Designing a minibinder against a four-helix bundle

The target is a four-helix bundle protein from unclassified Candidatus Saccharibacteria. Its binding site mixes aromatic and aliphatic side chains with charged and polar ones, so a binder must cover nonpolar surface while compensating the polar groups it separates from water. All structures and binding changes here are computed, and none has been tested in the laboratory.

Target sequence: MTGKIQNFTQLDAWRQSHELVLEVFRHCKKMPQYDSLKQQMERSALSITSNIAEGFGRQSFQDKKHFYIIARGSGYELLNQLIVAKDTGRLGEEEFDKLTQFSLDSTRLIHGLIRSLVKNDNTNS

Starting binder, 91 residues in three helices: MSEEEEIRRALEEYEEAAREFVEHFAERRRRGEELDDDELYNFNEEQMRLDRRVERAARRFRRLVEEIDEEAAEKLFEILAERVKRYRRRR

Predicted complex (target, then binder):
Amino acid sequence: MTGKIQNFTQLDAWRQSHELVLEVFRHCKKMPQYDSLKQQMERSALSITSNIAEGFGRQSFQDKKHFYIIARGSGYELLNQLIVAKDTGRLGEEEFDKLTQFSLDSTRLIHGLIRSLVKNDNTNS
Amino acid sequence: MSEEEEIRRALEEYEEAAREFVEHFAERRRRGEELDDDELYNFNEEQMRLDRRVERAARRFRRLVEEIDEEAAEKLFEILAERVKRYRRRR
Repeated sequence: MTGKIQNFTQLDAWRQSHELVLEVFRHCKKMPQYDSLKQQMERSALSITSNIAEGFGRQSFQDKKHFYIIARGSGYELLNQLIVAKDTGRLGEEEFDKLTQFSLDSTRLIHGLIRSLVKNDNTNS
Repeated sequence: MSEEEEIRRALEEYEEAAREFVEHFAERRRRGEELDDDELYNFNEEQMRLDRRVERAARRFRRLVEEIDEEAAEKLFEILAERVKRYRRRR
């Protein structure tokens, strides 16, 4: 039984981004509740998976692309926040390596998701 | 200014704003118990100003990312990936 992707949880981009969210939250548990960088990182990570899920549920390629672009932007933002977290002593080297690798992998897969929409849109035009 | 240069500058501005906010927040936490009401008000007002600056920088960055074509977006990804590689190699 060959399955088409019928749920956003089957998308590689979503799965990798979900793992990134879990790792970000695991790290952020160690940070004080009122640390604004913690809040920014958590918000950016959730925005990635939320916007992939939203785009998946949209009917038109243009709507899908819009939400996937927002997810990608949140991925760029999170990667920058990880650099700031490292520079301000909030991340050790192992955590930085792990989180940035998850973030890069997530962002690369979102690029691929957007690229696949552009290719299909050009073909359908 | 090339599209790559615009992206690099926007990223640097965002990083600088974020770093300044984080350092101010850390300073407020270190002094929090020692501050009187006027000092606390002034710290909170400065923190709000810095937070708005970070949000403005972040909005500029997001808007740029949303407006660039896919070739430029690929270059932005390469810029970010290279920055991460530098951090890994210098440990």

Mutations are always in the binder. Each design is built from and compared with the reference, the best design so far.

The first design, F61→H, is predicted to bind more weakly. Phenylalanine on binder helix 2 lies against target Y76, whereas histidine hardly reaches it. The smaller, more polar ring probably covers the tyrosine less well.

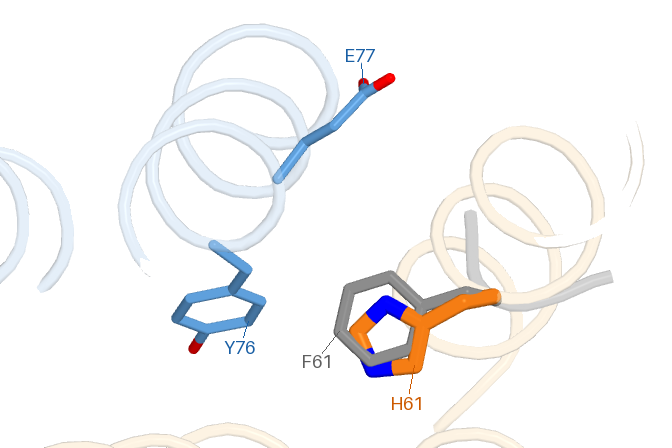
F61→H beside target Y76 and E77, with the old side chain gray, the new one orange and target residues blue. In every panel, a dashed line is a polar contact in that particular model; the text follows the consensus of the predictions, so the two can differ.

With V84→A on helix 3, computed binding goes down. Valine touches target F96 and T100, while alanine keeps only T100, suggesting that the branched side chain fills useful space.

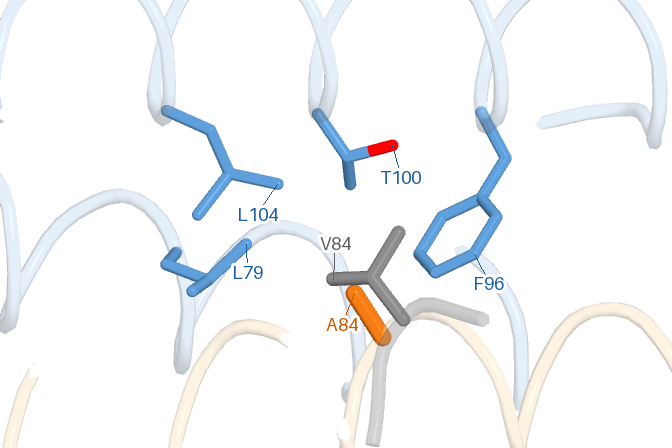
V84→A near target L79, F96, T100 and L104.

E15→I on helix 1 leaves predicted affinity about level and is not kept. Glutamate grazes target I83 and V84; isoleucine instead rests on target N80, whose amide its side chain cannot hydrogen-bond.

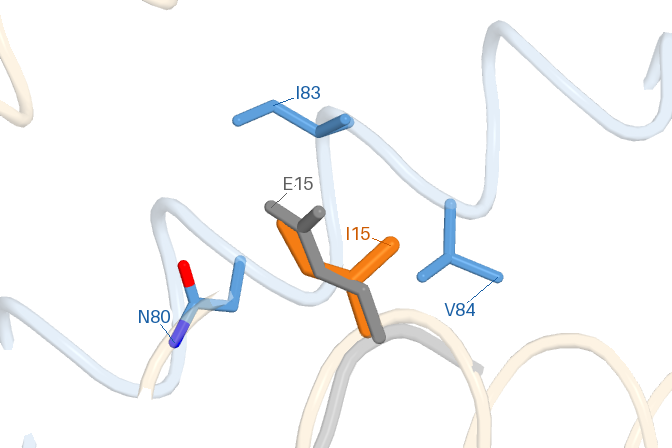
E15→I near target N80, I83 and V84.

Together, E15→S, V22→A, R62→Y and L76→V lower predicted affinity. In the reference, binder V22 meets target L37 and T88, binder R62 pairs with target E77, and binder L76 touches target Y76. Lost bulk and charge may matter, but the variant has no reliable modelled placement, so its contacts are unknown.

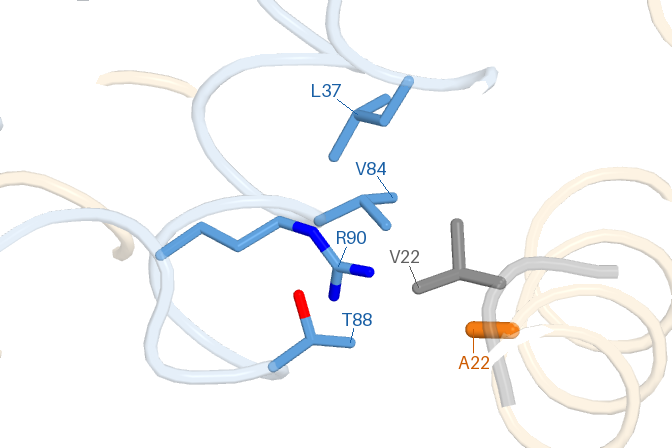
V22→A near target L37, V84, T88 and R90, with the variant overlaid on the earlier pose.

With F25→E on helix 1, computed binding goes up. Phenylalanine leans on target Y34 and D35, whereas glutamate hydrogen-bonds to the backbone and side chain of target S36. These bonds apparently outweigh the nearby negative charge of target D35. This design becomes the reference.

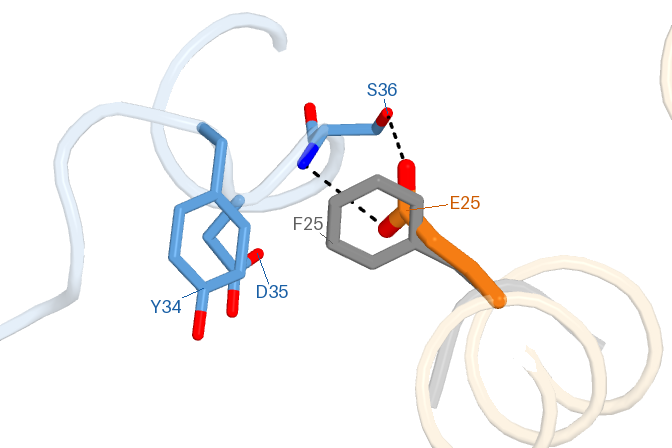
F25→E beside target Y34, D35 and S36.

The design combining R29→K and F77→Y is predicted to bind more weakly. Lysine preserves arginine's contacts with target Y34. Tyrosine, on helix 3, stays against target L104, T107 and R108 and adds a hydrogen bond to the L104 backbone. These contacts do not explain the decline.

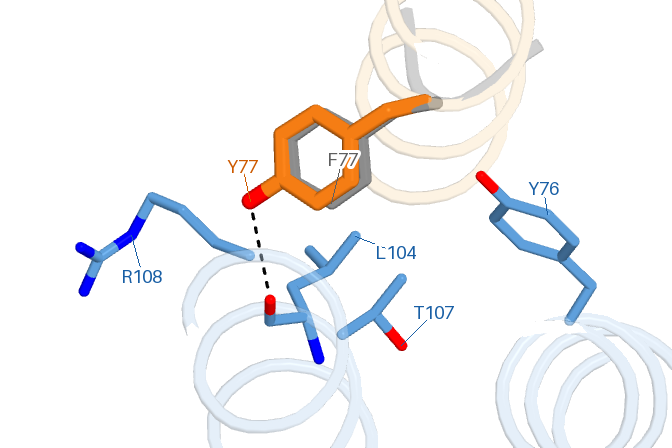
F77→Y among target Y76, L104, T107 and R108.

With A73→Y on helix 3, predicted affinity falls sharply. The alanine backbone hydrogen-bonds to target Y76; tyrosine loses that bond and presses against target R72, Y76 and H111. Binder F77 also leaves target T107, suggesting that the large ring disturbs how the helix sits.

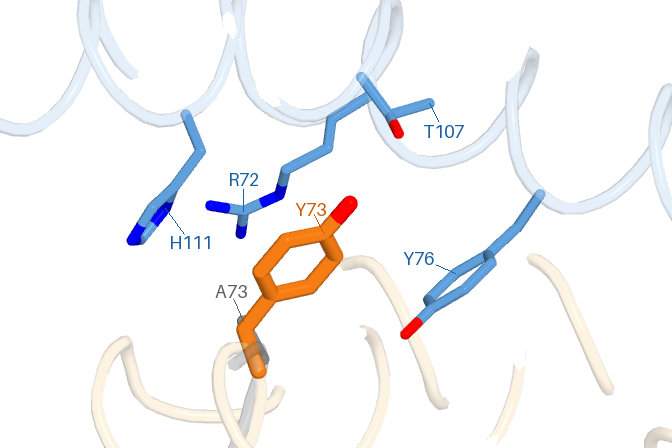
A73→Y among target R72, Y76, T107 and H111.

Combining R19→W, R29→L, E66→V and L80→Y sends computed binding far down. Tryptophan gives up a salt bridge to target D87, leucine loses hold of target Y34, and valine retains target I69. Tyrosine adds hydrogen bonds to the backbone of target Y76 and N80, but binder A73 loses its bond to that same Y76. Lost polar contacts or crowding could be responsible.

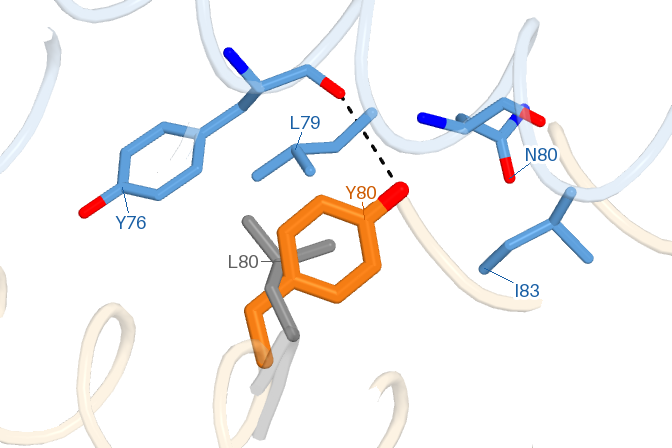
L80→Y near target Y76, L79, N80 and I83.

R91→Q, at the binder's C-terminus, leaves computed binding essentially unchanged. Arginine has no steady partner in the reference, and glutamine touches target E93 without evident benefit. The reference still carries only F25→E.

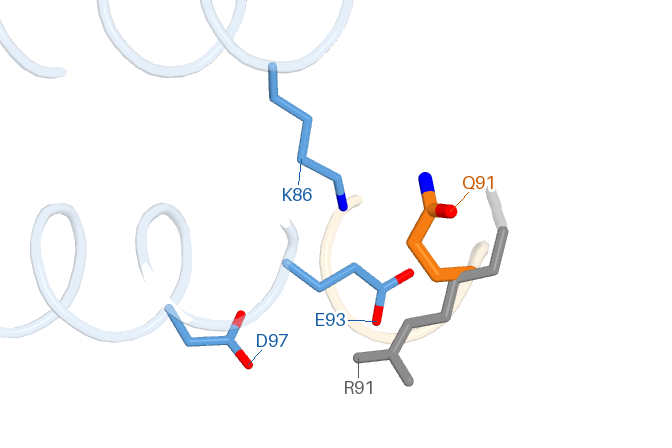
R91→Q near target K86, E93 and D97.

With A73→L and L76→V, predicted affinity falls. Leucine, like tyrosine earlier, trades the backbone hydrogen bond for contact with target R72, Y76 and H111. The new valine and binder V65 both lose touch with target Y76. Either added bulk at 73 or shorter reach at 76 could account for this.

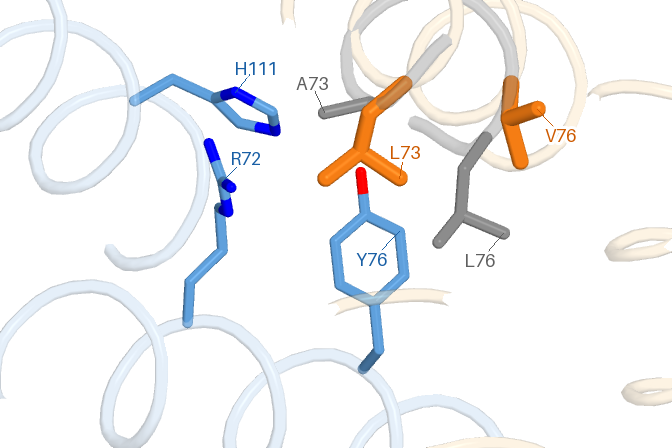
A73→L and L76→V beside target R72, Y76 and H111.

The Y14→W design is predicted to bind about as tightly as the reference and is set aside. On helix 1, tryptophan keeps contact with target E77 and exchanges a hydrogen bond to target Q81 for packing against target N80, apparently an even trade.

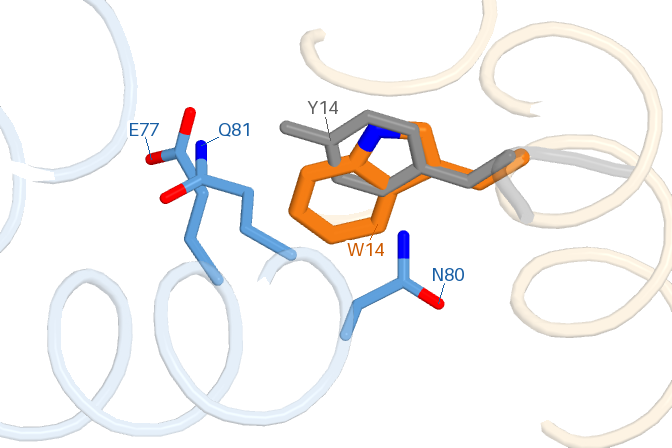
Y14→W near target E77, N80 and Q81.

With R29→H, predicted affinity rises. Histidine stays against target loop residue Y34, although arginine's hydrogen bond to its backbone disappears. Binder E25 now also touches Y34, binder Y14 bonds to target E77, and binder V84 reaches target L79. The compact ring may let the interface settle more favorably. The new reference includes H29.

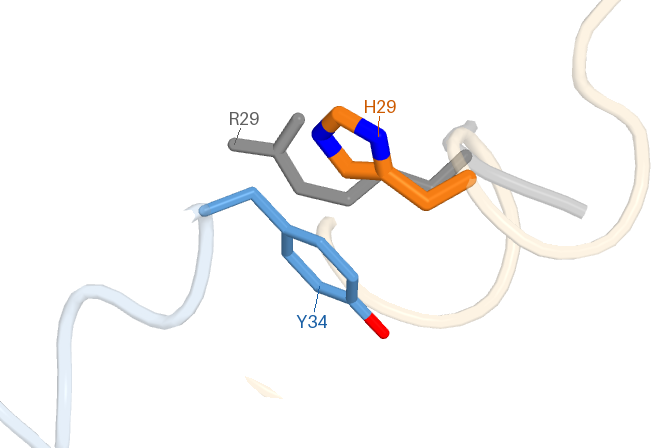
R29→H beside target Y34.

The design with F21→L, E25→P, R62→Q and E66→Q is predicted to bind much more weakly. Leucine still touches target S36 and binder Q66 meets target I69, but proline loses the hydrogen bonds to S36, and binder Q62 cannot form the salt bridge to target E77. Proline may also distort helix 1, as binder H29 leaves target Y34. The individual effects cannot be separated.

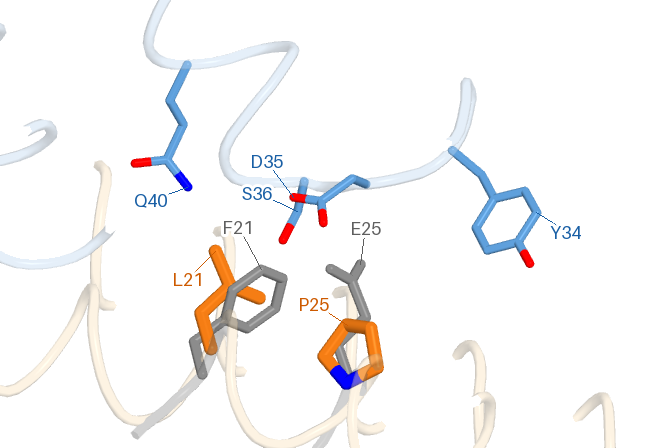
E25→P and F21→L near target Y34, D35, S36 and Q40.

With L11→S and E15→Q, computed binding goes up. Both positions previously just rested against target N80, and both now hydrogen-bond to it. Glutamine also covers target I83 and V84 and removes a negative charge near target D87. Better polar pairing and less repulsion are plausible reasons, and both mutations join the reference.

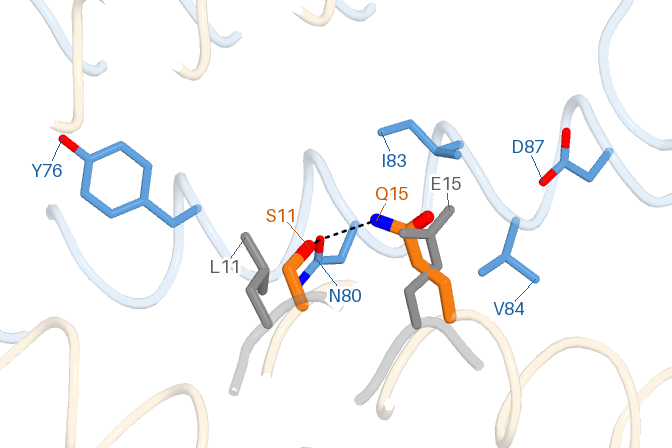
E15→Q and L11→S near target N80, I83, V84 and D87.

The combination A18→L, R62→K, L76→F and Y87→V is predicted to bind more tightly. On helix 1, alanine touches only target V84, while leucine also reaches target L37 and Q81. Lysine keeps the salt bridge to target E77 but sheds hydrogen bonds to target I70 and S74. Phenylalanine stays on target Y76, and valine keeps target F96 while exchanging target I83 for K86. Fuller nonpolar packing may explain the gain, though no mutation is tested alone. All four are carried forward.

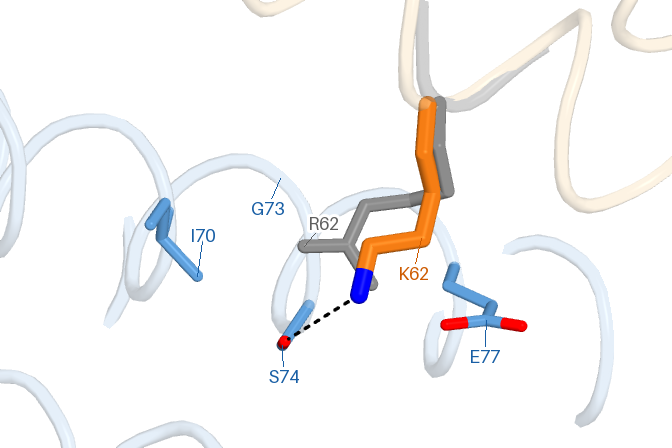
R62→K near target I70, G73, S74 and E77.

After R19→K, predicted affinity holds about steady, and the reference keeps arginine. Lysine loses the salt bridge to target D87 and only brushes target V84 and T88. That bridge may be dispensable, or offset by a new one between binder R91 and target E93.

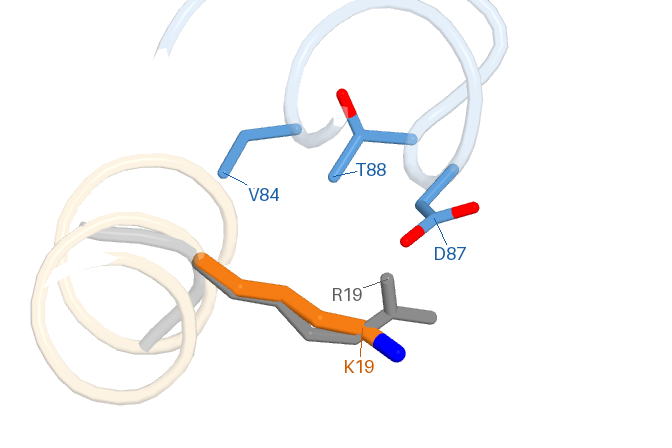
R19→K near target V84, D87 and T88.

R91→M makes little difference to computed binding and is not adopted. Methionine lies against target E93, which arginine scarcely reaches. As with glutamine, contact from this chain end seems to count for little.

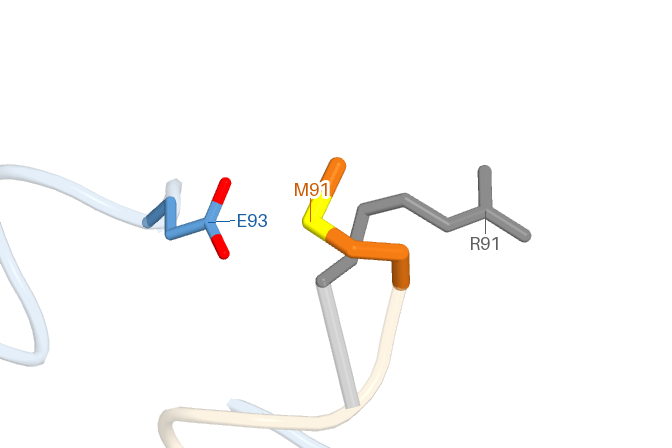
R91→M beside target E93.

With A73→P, predicted affinity stays about the same, so alanine remains. In this reference alanine only skims target R72, Y76 and H111, and proline makes no lasting contact. Binder F76 loses target Y76, while binder E78 gains a salt bridge to target R108. Proline may be tolerated because it is compact and near the start of helix 3.

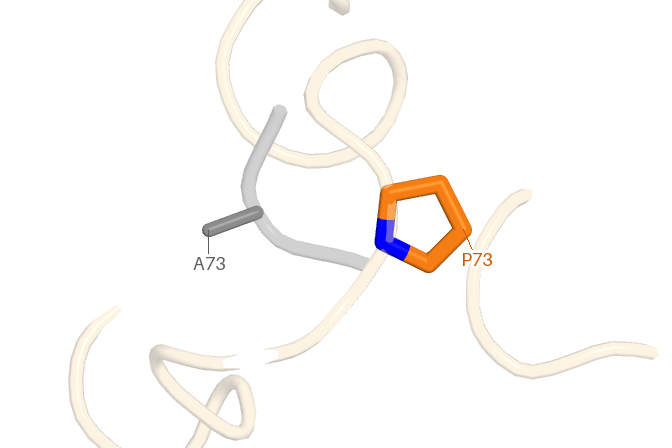
A73→P with the old binder overlaid on the new pose and no target residue close enough to draw.

The best design overall carries L11→S, E15→Q, A18→L, F25→E, R29→H, R62→K, L76→F and Y87→V. It is predicted to bind far more tightly than the starting binder, and its interface is modelled with confidence.

Final sequence: MSEEEEIRRASEEYQEALREFVEHEAERHRRGEELDDDELYNFNEEQMRLDRRVERAARRFKRLVEEIDEEAAEKFFEILAERVKRVRRRR

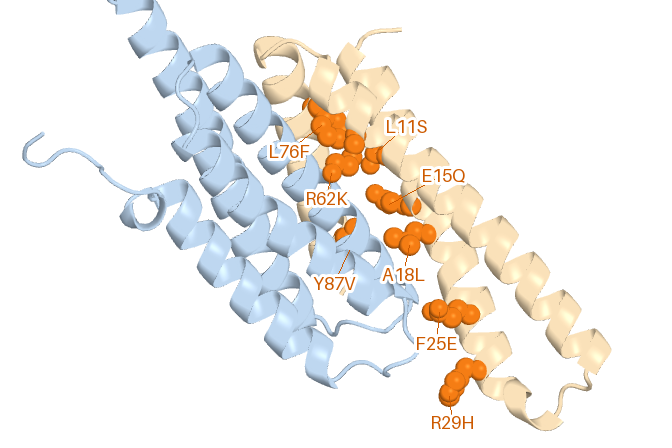
The final complex, with the target pale blue, the binder pale orange and the mutated side chains as orange spheres.

For this target, the predictions favor nonpolar packing combined with well-placed polar partners. On binder helix 1, they favor glutamate at 25 for target S36 and histidine at 29 for target Y34. Neutral hydrogen-bonding side chains at 11 and 15 for target N80, leucine at 18, and a positive charge at 62 on helix 2 for target E77 also appear suitable, though that evidence comes from combined mutations. Binder F61, V65, F76, F77 and L80 surround target Y76, while binder V84 covers target F96 and T100.

The predictions argue against histidine at binder position 61, shrinking 84 and placing a bulky residue at 73, and more tentatively against proline at 25. Position 91 appears permissive, as do conservative swaps at 14 and 19.